Substitutions at a nanobody interface with dihydroorotate dehydrogenase

The starting design was a 116-residue nanobody that sat against a short helix and neighboring loops of its target, dihydroorotate dehydrogenase from Pseudomonadota (possibly just one domain). All structures and binding changes here came from a computational model that scored predicted interfaces, and none was measured.

Target sequence: MIFKIVPRPEWEAQSGDYHGSAHDRADGFLHFSTAAQLPETLRLYYAGQDDLMLVAVEADALGAALKWERSQSRAEDFPHLYAPLSCDAMKWARPLLRKPDGSFDIPL

Starting nanobody: QLQLVESGGGLVQAGGSMRLSCAASGSTFDYGMGWHRQAPGKQRELVAAISNLGTFYDDSVKGRFTISRDNTKNTVYLQMNSLKVEDTAVYYCARGPSGYSDDGYWGQGTQVTVSS

In silico complex, binder last:
């Protein structure tokens, strides 16, 4: 399973396939994370944000448009989807809530 | 290796227009391409981007700037109309990843100066 972090307003505004955030559209692919990659991704890029959704997708369902590409700064491969995310590929979507200490309680 | 070369910058009076070009020396077909700018004393900010997923414009430039690309020439354009003094910055062409990733490819930048 791979996961996408999506602001709730963007998630709720979609009316079909999800075409990504502004940054996804600028990069040309949808950014995903593995379960192991989520804590650091949330810490680095989402620390000041609330009202987020975690969207789970089965990687095997995405076909050749899913590529695992190296991030130099993170020194590991990340799943990148070079296509819109089909609603049919989504397994679940859950709110990302904060624990009392301010970190995210990841709903895996 | 991918190289990005910006051109078209210069001095222009407020209310004027300018077109920036970014020539890529490698393939960009699958990647997003965009323009960032950095004004003196400010952080670099994304201005506009284009990819197969769609386009993006910062709110400060919507309706005034248009991004386009010509895949046969491996070139991305930024048409800037109704220029304001606040648009003065160094403009950088970039190929993704560029969002919250630090792995993007950047050009050397071209200065745009808007005088009142």

Numbering is sequential along each chain, rather than by an antibody scheme. In the binder's CDR2, Leu53 nestled among target Arg25, Gly28, Phe29, Leu30, Ala83 and Pro84, while Ser51 hydrogen-bonded to the backbone of target Arg25. Binder Ala49 and Phe56 rested on the helix. In CDR1, Asp30 touched target Tyr82, and Gly32 shared a backbone hydrogen bond with target Asp27. CDR3 reached target Asp27, Tyr45, Gln72 and Ser73. All substitutions below were in the binder.

The first variant changed aspartate 103 to glutamate in CDR3 and came out level in the prediction. The longer residue kept its contact with target Gln72 and added a hydrogen bond to that residue's backbone. This brought no clear advantage, so the start remained the running best.

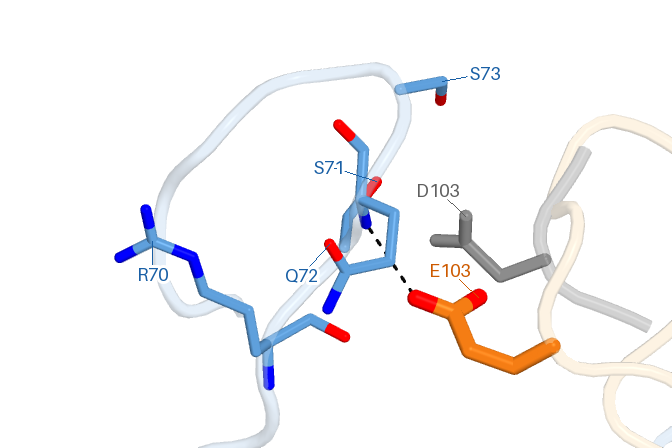
Aspartate 103 to glutamate, with the old side chain gray, the new one orange, and target Arg70, Ser71, Gln72 and Ser73 blue. In every panel, a dashed line is a polar contact in that particular model; a bond that most other predictions lack is treated as absent in the text.

Isoleucine 50 to leucine with leucine 53 to proline was strongly disfavored by the calculation. Ile50 had only grazed target Arg25, whereas Leu53 had filled a pocket, and the variant could not be placed reliably. Proline restricts the backbone and lacks leucine's reach, making it a plausible cause, but neither substitution was tried alone.

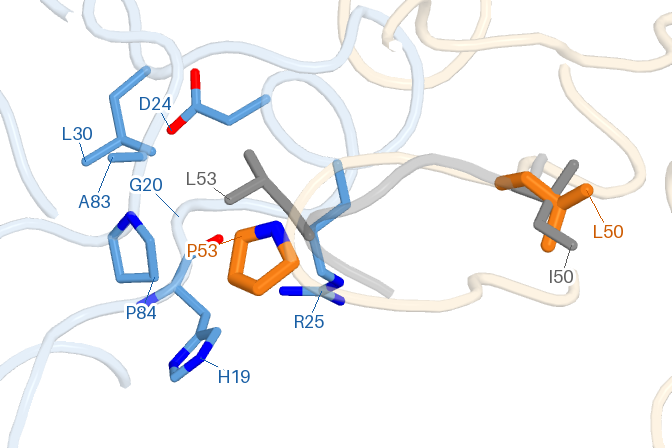
Isoleucine 50 to leucine and leucine 53 to proline, overlaid on the earlier pose near target Arg25, Leu30 and Pro84.

Serine 98 to valine in CDR3 came out ahead and became the running best. Serine had hydrogen-bonded to target Asp27 through both backbone and side chain, and valine kept only the backbone bond. These contacts did not explain the gain.

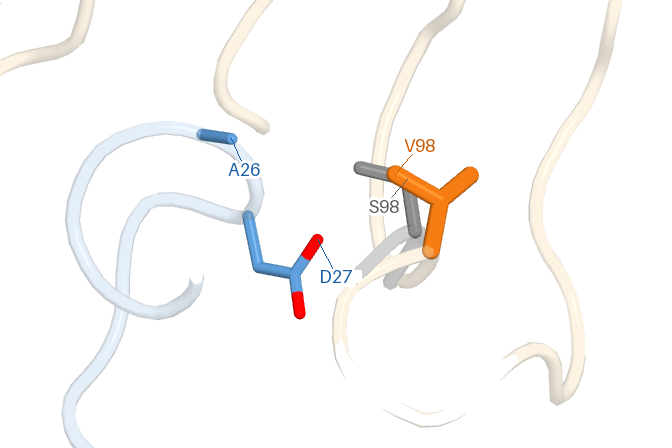
Serine 98 to valine beside target Ala26 and Asp27.

Changing leucine 53 to isoleucine was predicted to be harmless, though it was not adopted. Isoleucine preserved a backbone hydrogen bond to target His19 and most of the packing, but lost target Leu30 and Pro84. The pocket apparently accepted another hydrophobic side chain of the same size.

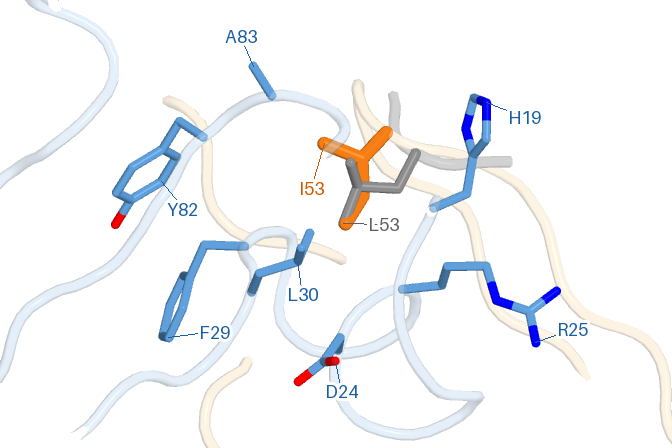
Leucine 53 to isoleucine among target His19, Arg25, Phe29 and Leu30.

Serine 51 to threonine was far inferior by the score. Serine had bonded to the backbone of target Arg25, and with threonine no dependable pose emerged. Since the hydroxyl remained, the added methyl group may have crowded the site or disturbed the loop.

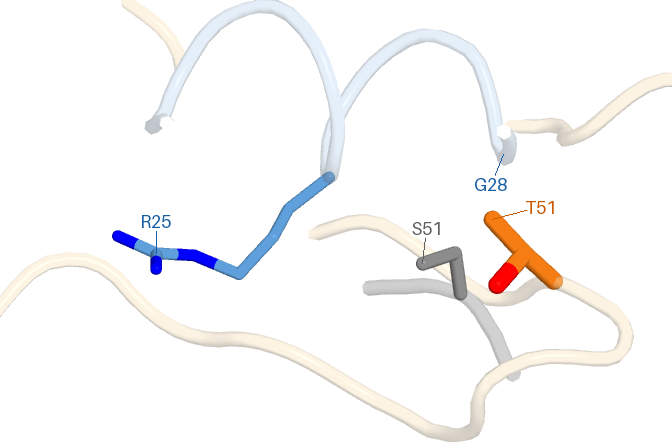
Serine 51 to threonine near target Arg25 and Gly28.

Tyrosine 100 to leucine in CDR3 was neither favored nor disfavored. Leucine still touched target His31 and Tyr45 and reached His23, but lost the hydrogen bond to target Tyr46. A new bond from binder Asp103 to target Ser71 may have helped compensate. The running best kept its tyrosine.

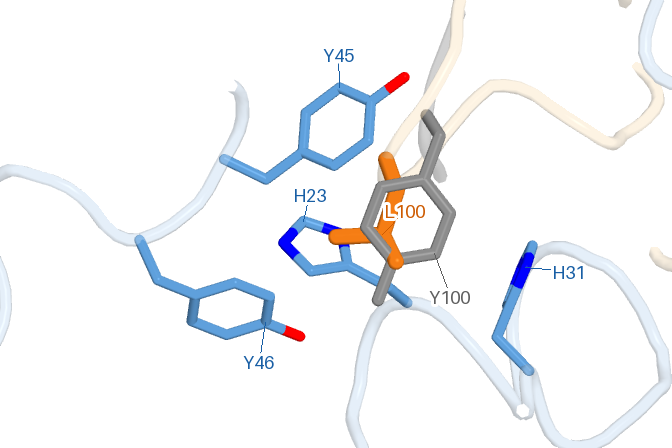
Tyrosine 100 to leucine with target His23, His31, Tyr45 and Tyr46.

Next, asparagine 52 to aspartate was paired with valine 98 to serine, and the calculation favored the pair, making it the running best. Asn52 had lacked a steady partner, while Asp52 lightly brushed target His19, Tyr82 and Pro84. The restored Ser98 lost valine's backbone bond to target Asp27. The pose shifted: binder Tyr31 moved from target Phe29 to Lys67 and Tyr82, binder Leu53 gained packing against target His19, and binder Gly32 and Ser51 lost their hydrogen bonds to the target. This design differed from the start only by Asp52, which presumably helped through that repositioning.

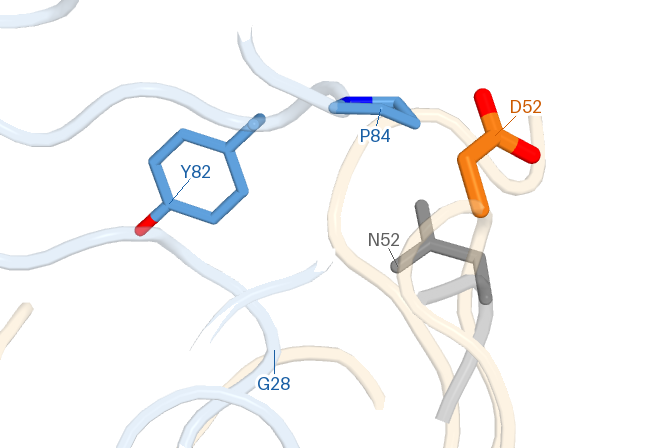
Asparagine 52 to aspartate near target Gly28, Tyr82 and Pro84.

Glycine 54 to alanine in CDR2 came out far behind. Glycine had made only glancing contact with target Arg25, yet adding a methyl group left the complex without a trustworthy pose. The turn may need a backbone shape that glycine adopts more easily than other residues.

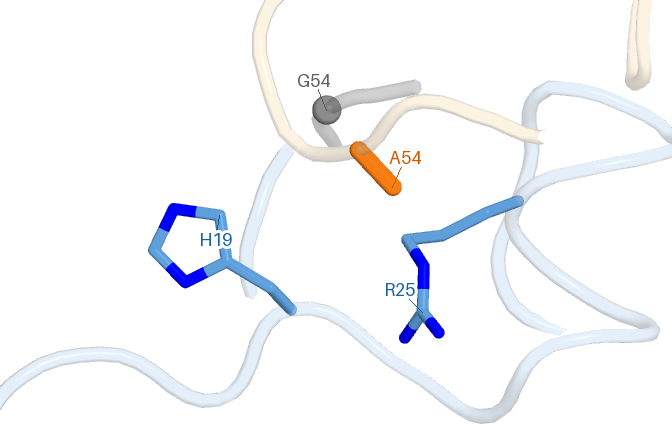
Glycine 54 to alanine, overlaid on the earlier pose beside target His19 and Arg25.

Replacing tyrosine 100 with asparagine left the prediction about the same, and the running best stood. Packing against target Phe29 and His80 gave way to a faint contact with Asp27, while binder Leu53 gained a backbone bond to target His19. Again, the ring at position 100 seemed dispensable.

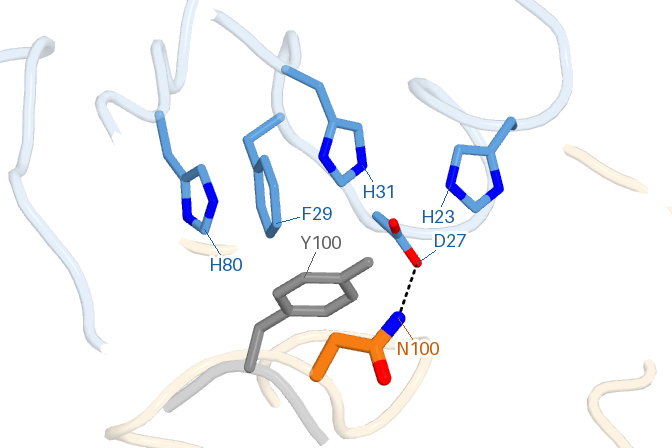
Tyrosine 100 to asparagine near target Asp27, Phe29 and His80.

Aspartate 103 to asparagine was superior by the score and was carried forward. Neither residue touched the target consistently, although binder Leu53 gained its backbone bond to target His19. That bond had also appeared in the preceding variant without benefit, so the contacts left the gain unexplained. Removing a negative charge may have helped indirectly.

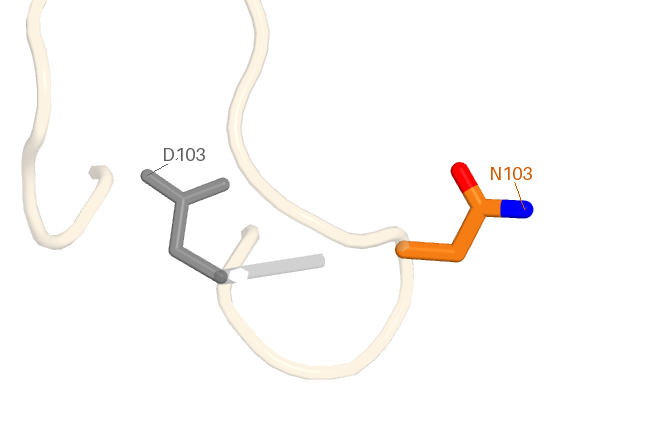
Aspartate 103 to asparagine, with the old binder overlaid on the new pose and no target residue close enough to draw.

In CDR1, tyrosine 31 to aspartate was predicted to be very harmful. The ring had lain against target Lys67 and Tyr82, and the variant had no convincing placement. A short carboxylate would give up that packing and might be repelled by nearby target Glu69.

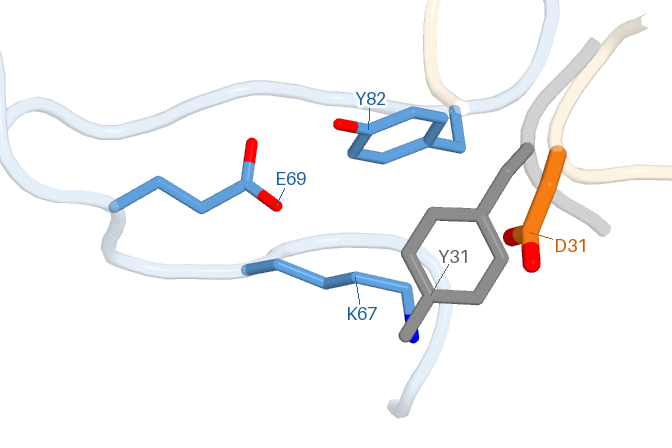
Tyrosine 31 to aspartate, overlaid on the earlier pose by target Lys67, Glu69 and Tyr82.

Proline 97 to aspartate in CDR3 came out about even and was not kept. Proline had skimmed target Asp27 and Phe29. Aspartate pressed against target Phe29 and Tyr82 but also approached the negative charge of target Glu69, so repulsion may have canceled the added packing.

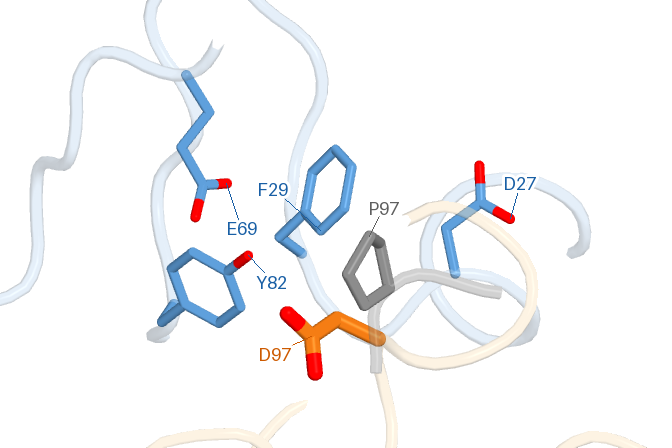
Proline 97 to aspartate with target Asp27, Phe29, Glu69 and Tyr82.

Serine 51 to tyrosine together with leucine 53 to tryptophan was heavily disfavored. Ser51 had sat against target Gly28 and Leu53 in its pocket, but the variant's position was uncertain. The two large rings probably demanded too much room, though their effects could not be separated.

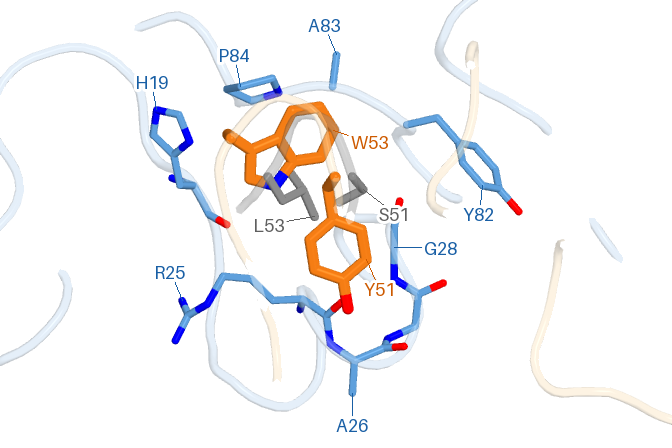
Serine 51 to tyrosine and leucine 53 to tryptophan, overlaid on the earlier pose near target His19, Gly28 and Pro84.

With glycine 54 to glutamate and phenylalanine 56 to tyrosine, the design fell far behind in the prediction. Gly54 had lain at the edge of target Arg25, and Phe56 had covered target Arg25 and Ala26. No reliable pose was found. Given the alanine result, losing glycine could have sufficed, leaving the tyrosine's effect unknown.

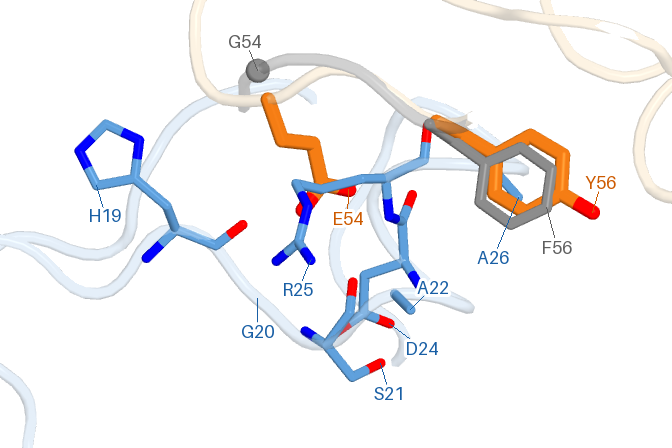
Glycine 54 to glutamate and phenylalanine 56 to tyrosine, overlaid on the earlier pose near target Ala22, Arg25 and Ala26.

Tyrosine 31 to valine was inferior by the score. Valine retained contact with target Tyr82 but no longer reached Lys67, suggesting that a small hydrophobic side chain replaced only part of the ring's packing.

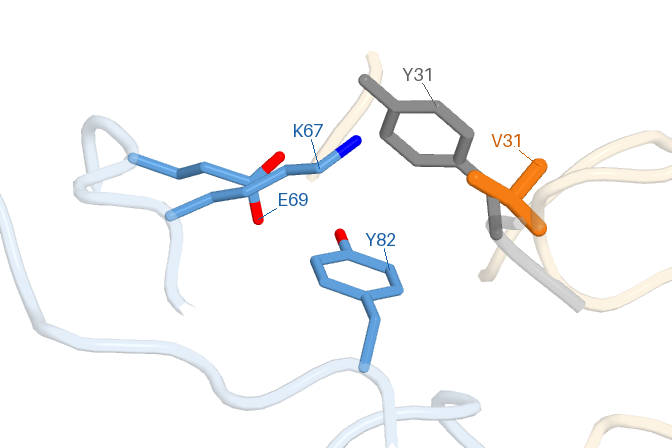
Tyrosine 31 to valine beside target Lys67, Glu69 and Tyr82.

Changing tyrosine 31 to glutamate was strongly disfavored. Glutamate still touched target Tyr82 and even formed a salt bridge with target Lys67, but it also lay close to target Glu69. Repulsion and the missing ring likely outweighed the new ion pair, consistent with both acidic substitutions faring worse than valine.

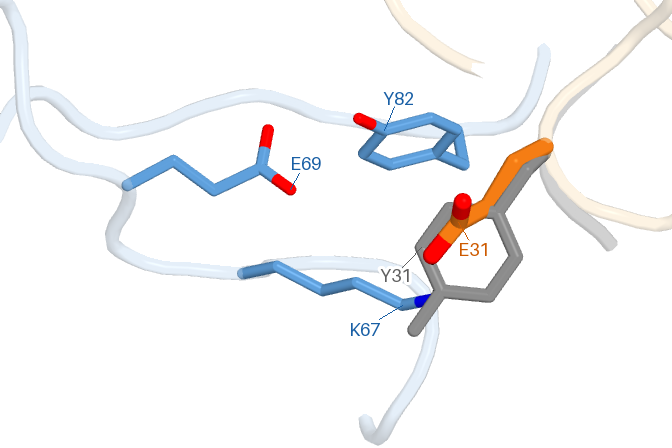
Tyrosine 31 to glutamate beside target Lys67, Glu69 and Tyr82.

Serine 51 to isoleucine plus glycine 54 to leucine came out behind. The original residues had met target Gly28 and Arg25, but this variant took a different pose, with Ile51 against target Leu97 and Asp105, and Leu54 against target Lys99 and Pro100. The bulkier loop may no longer have fitted its former site.

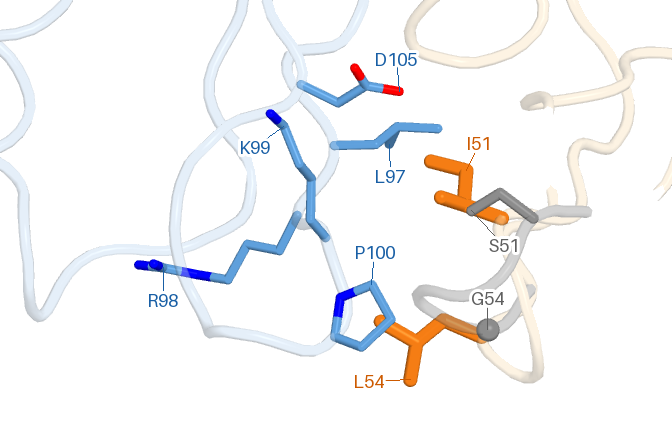
Serine 51 to isoleucine and glycine 54 to leucine, with the old binder overlaid on the new pose near target Leu97, Lys99, Pro100 and Asp105.

Aspartate 30 to asparagine combined with leucine 53 to valine was predicted to be severely harmful. Asp30 had only brushed target Tyr82, whereas Leu53 had packed extensively, and the variant could not be positioned with confidence. Valine may have been too short for the pocket, but the pairing left that unproven.

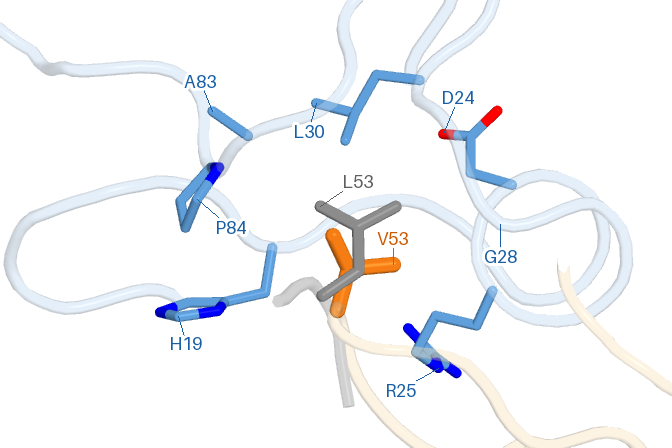
Leucine 53 to valine among target His19, Arg25, Leu30 and Pro84.

Serine 51 to glutamine was far inferior to the running best by the score. Serine had fitted closely against target Gly28, and glutamine yielded no credible pose. As with threonine, a shortage of space was a reasonable explanation.

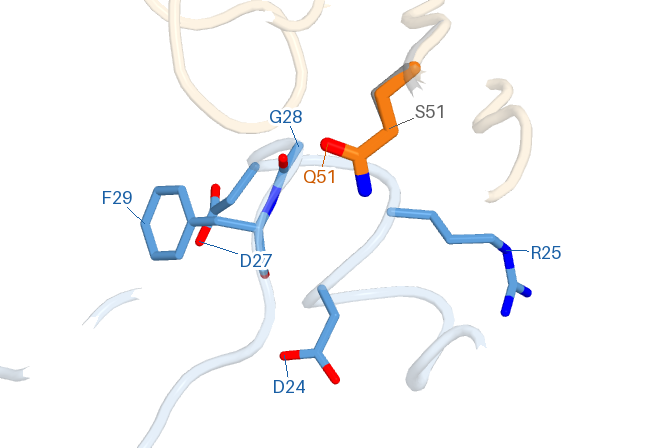
Serine 51 to glutamine, overlaid on the earlier pose near target Arg25, Asp27 and Gly28.

The best design overall carried asparagine 52 to aspartate and aspartate 103 to asparagine. It came out far ahead of the start in the prediction, with a moderately confident interface.

Final nanobody: QLQLVESGGGLVQAGGSMRLSCAASGSTFDYGMGWHRQAPGKQRELVAAISDLGTFYDDSVKGRFTISRDNTKNTVYLQMNSLKVEDTAVYYCARGPSGYSDNGYWGQGTQVTVSS

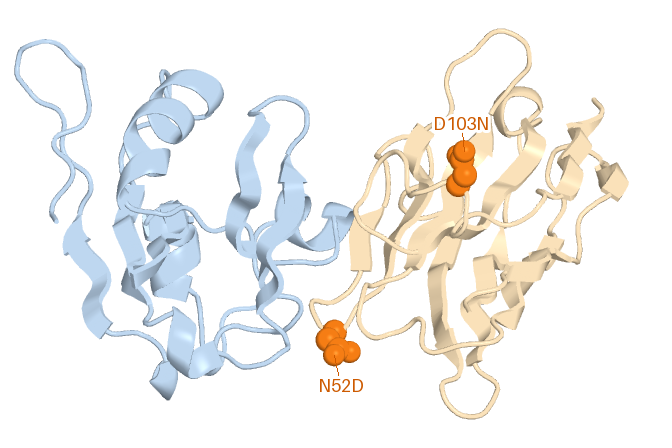
The final complex, with the target pale blue, the binder pale orange, and the substituted side chains Asp52 and Asn103 as orange spheres.

Taken together, the predictions favored a binder anchored through CDR2. Position 53 called for a medium-sized hydrophobic residue, leucine or isoleucine, in the pocket around target His19, Arg25, Phe29 and Ala83, with a small serine at 51 and glycine at 54. Around that anchor, binder Leu46, Ala49 and Phe56 covered target Ala26, binder Thr55 made a backbone hydrogen bond to target Arg25, and binder Ser98 touched target Asp27. Tyrosine was preferred at 31, against target Lys67 and Tyr82. Binder Asp52 and Asn103 were favored despite little direct contact, while positions 97 and 100 tolerated the replacements tried. The predictions argued against added bulk at 51 or 54 and acidic residues at 31, and, less certainly because they came in pairs, against proline, valine or tryptophan at 53.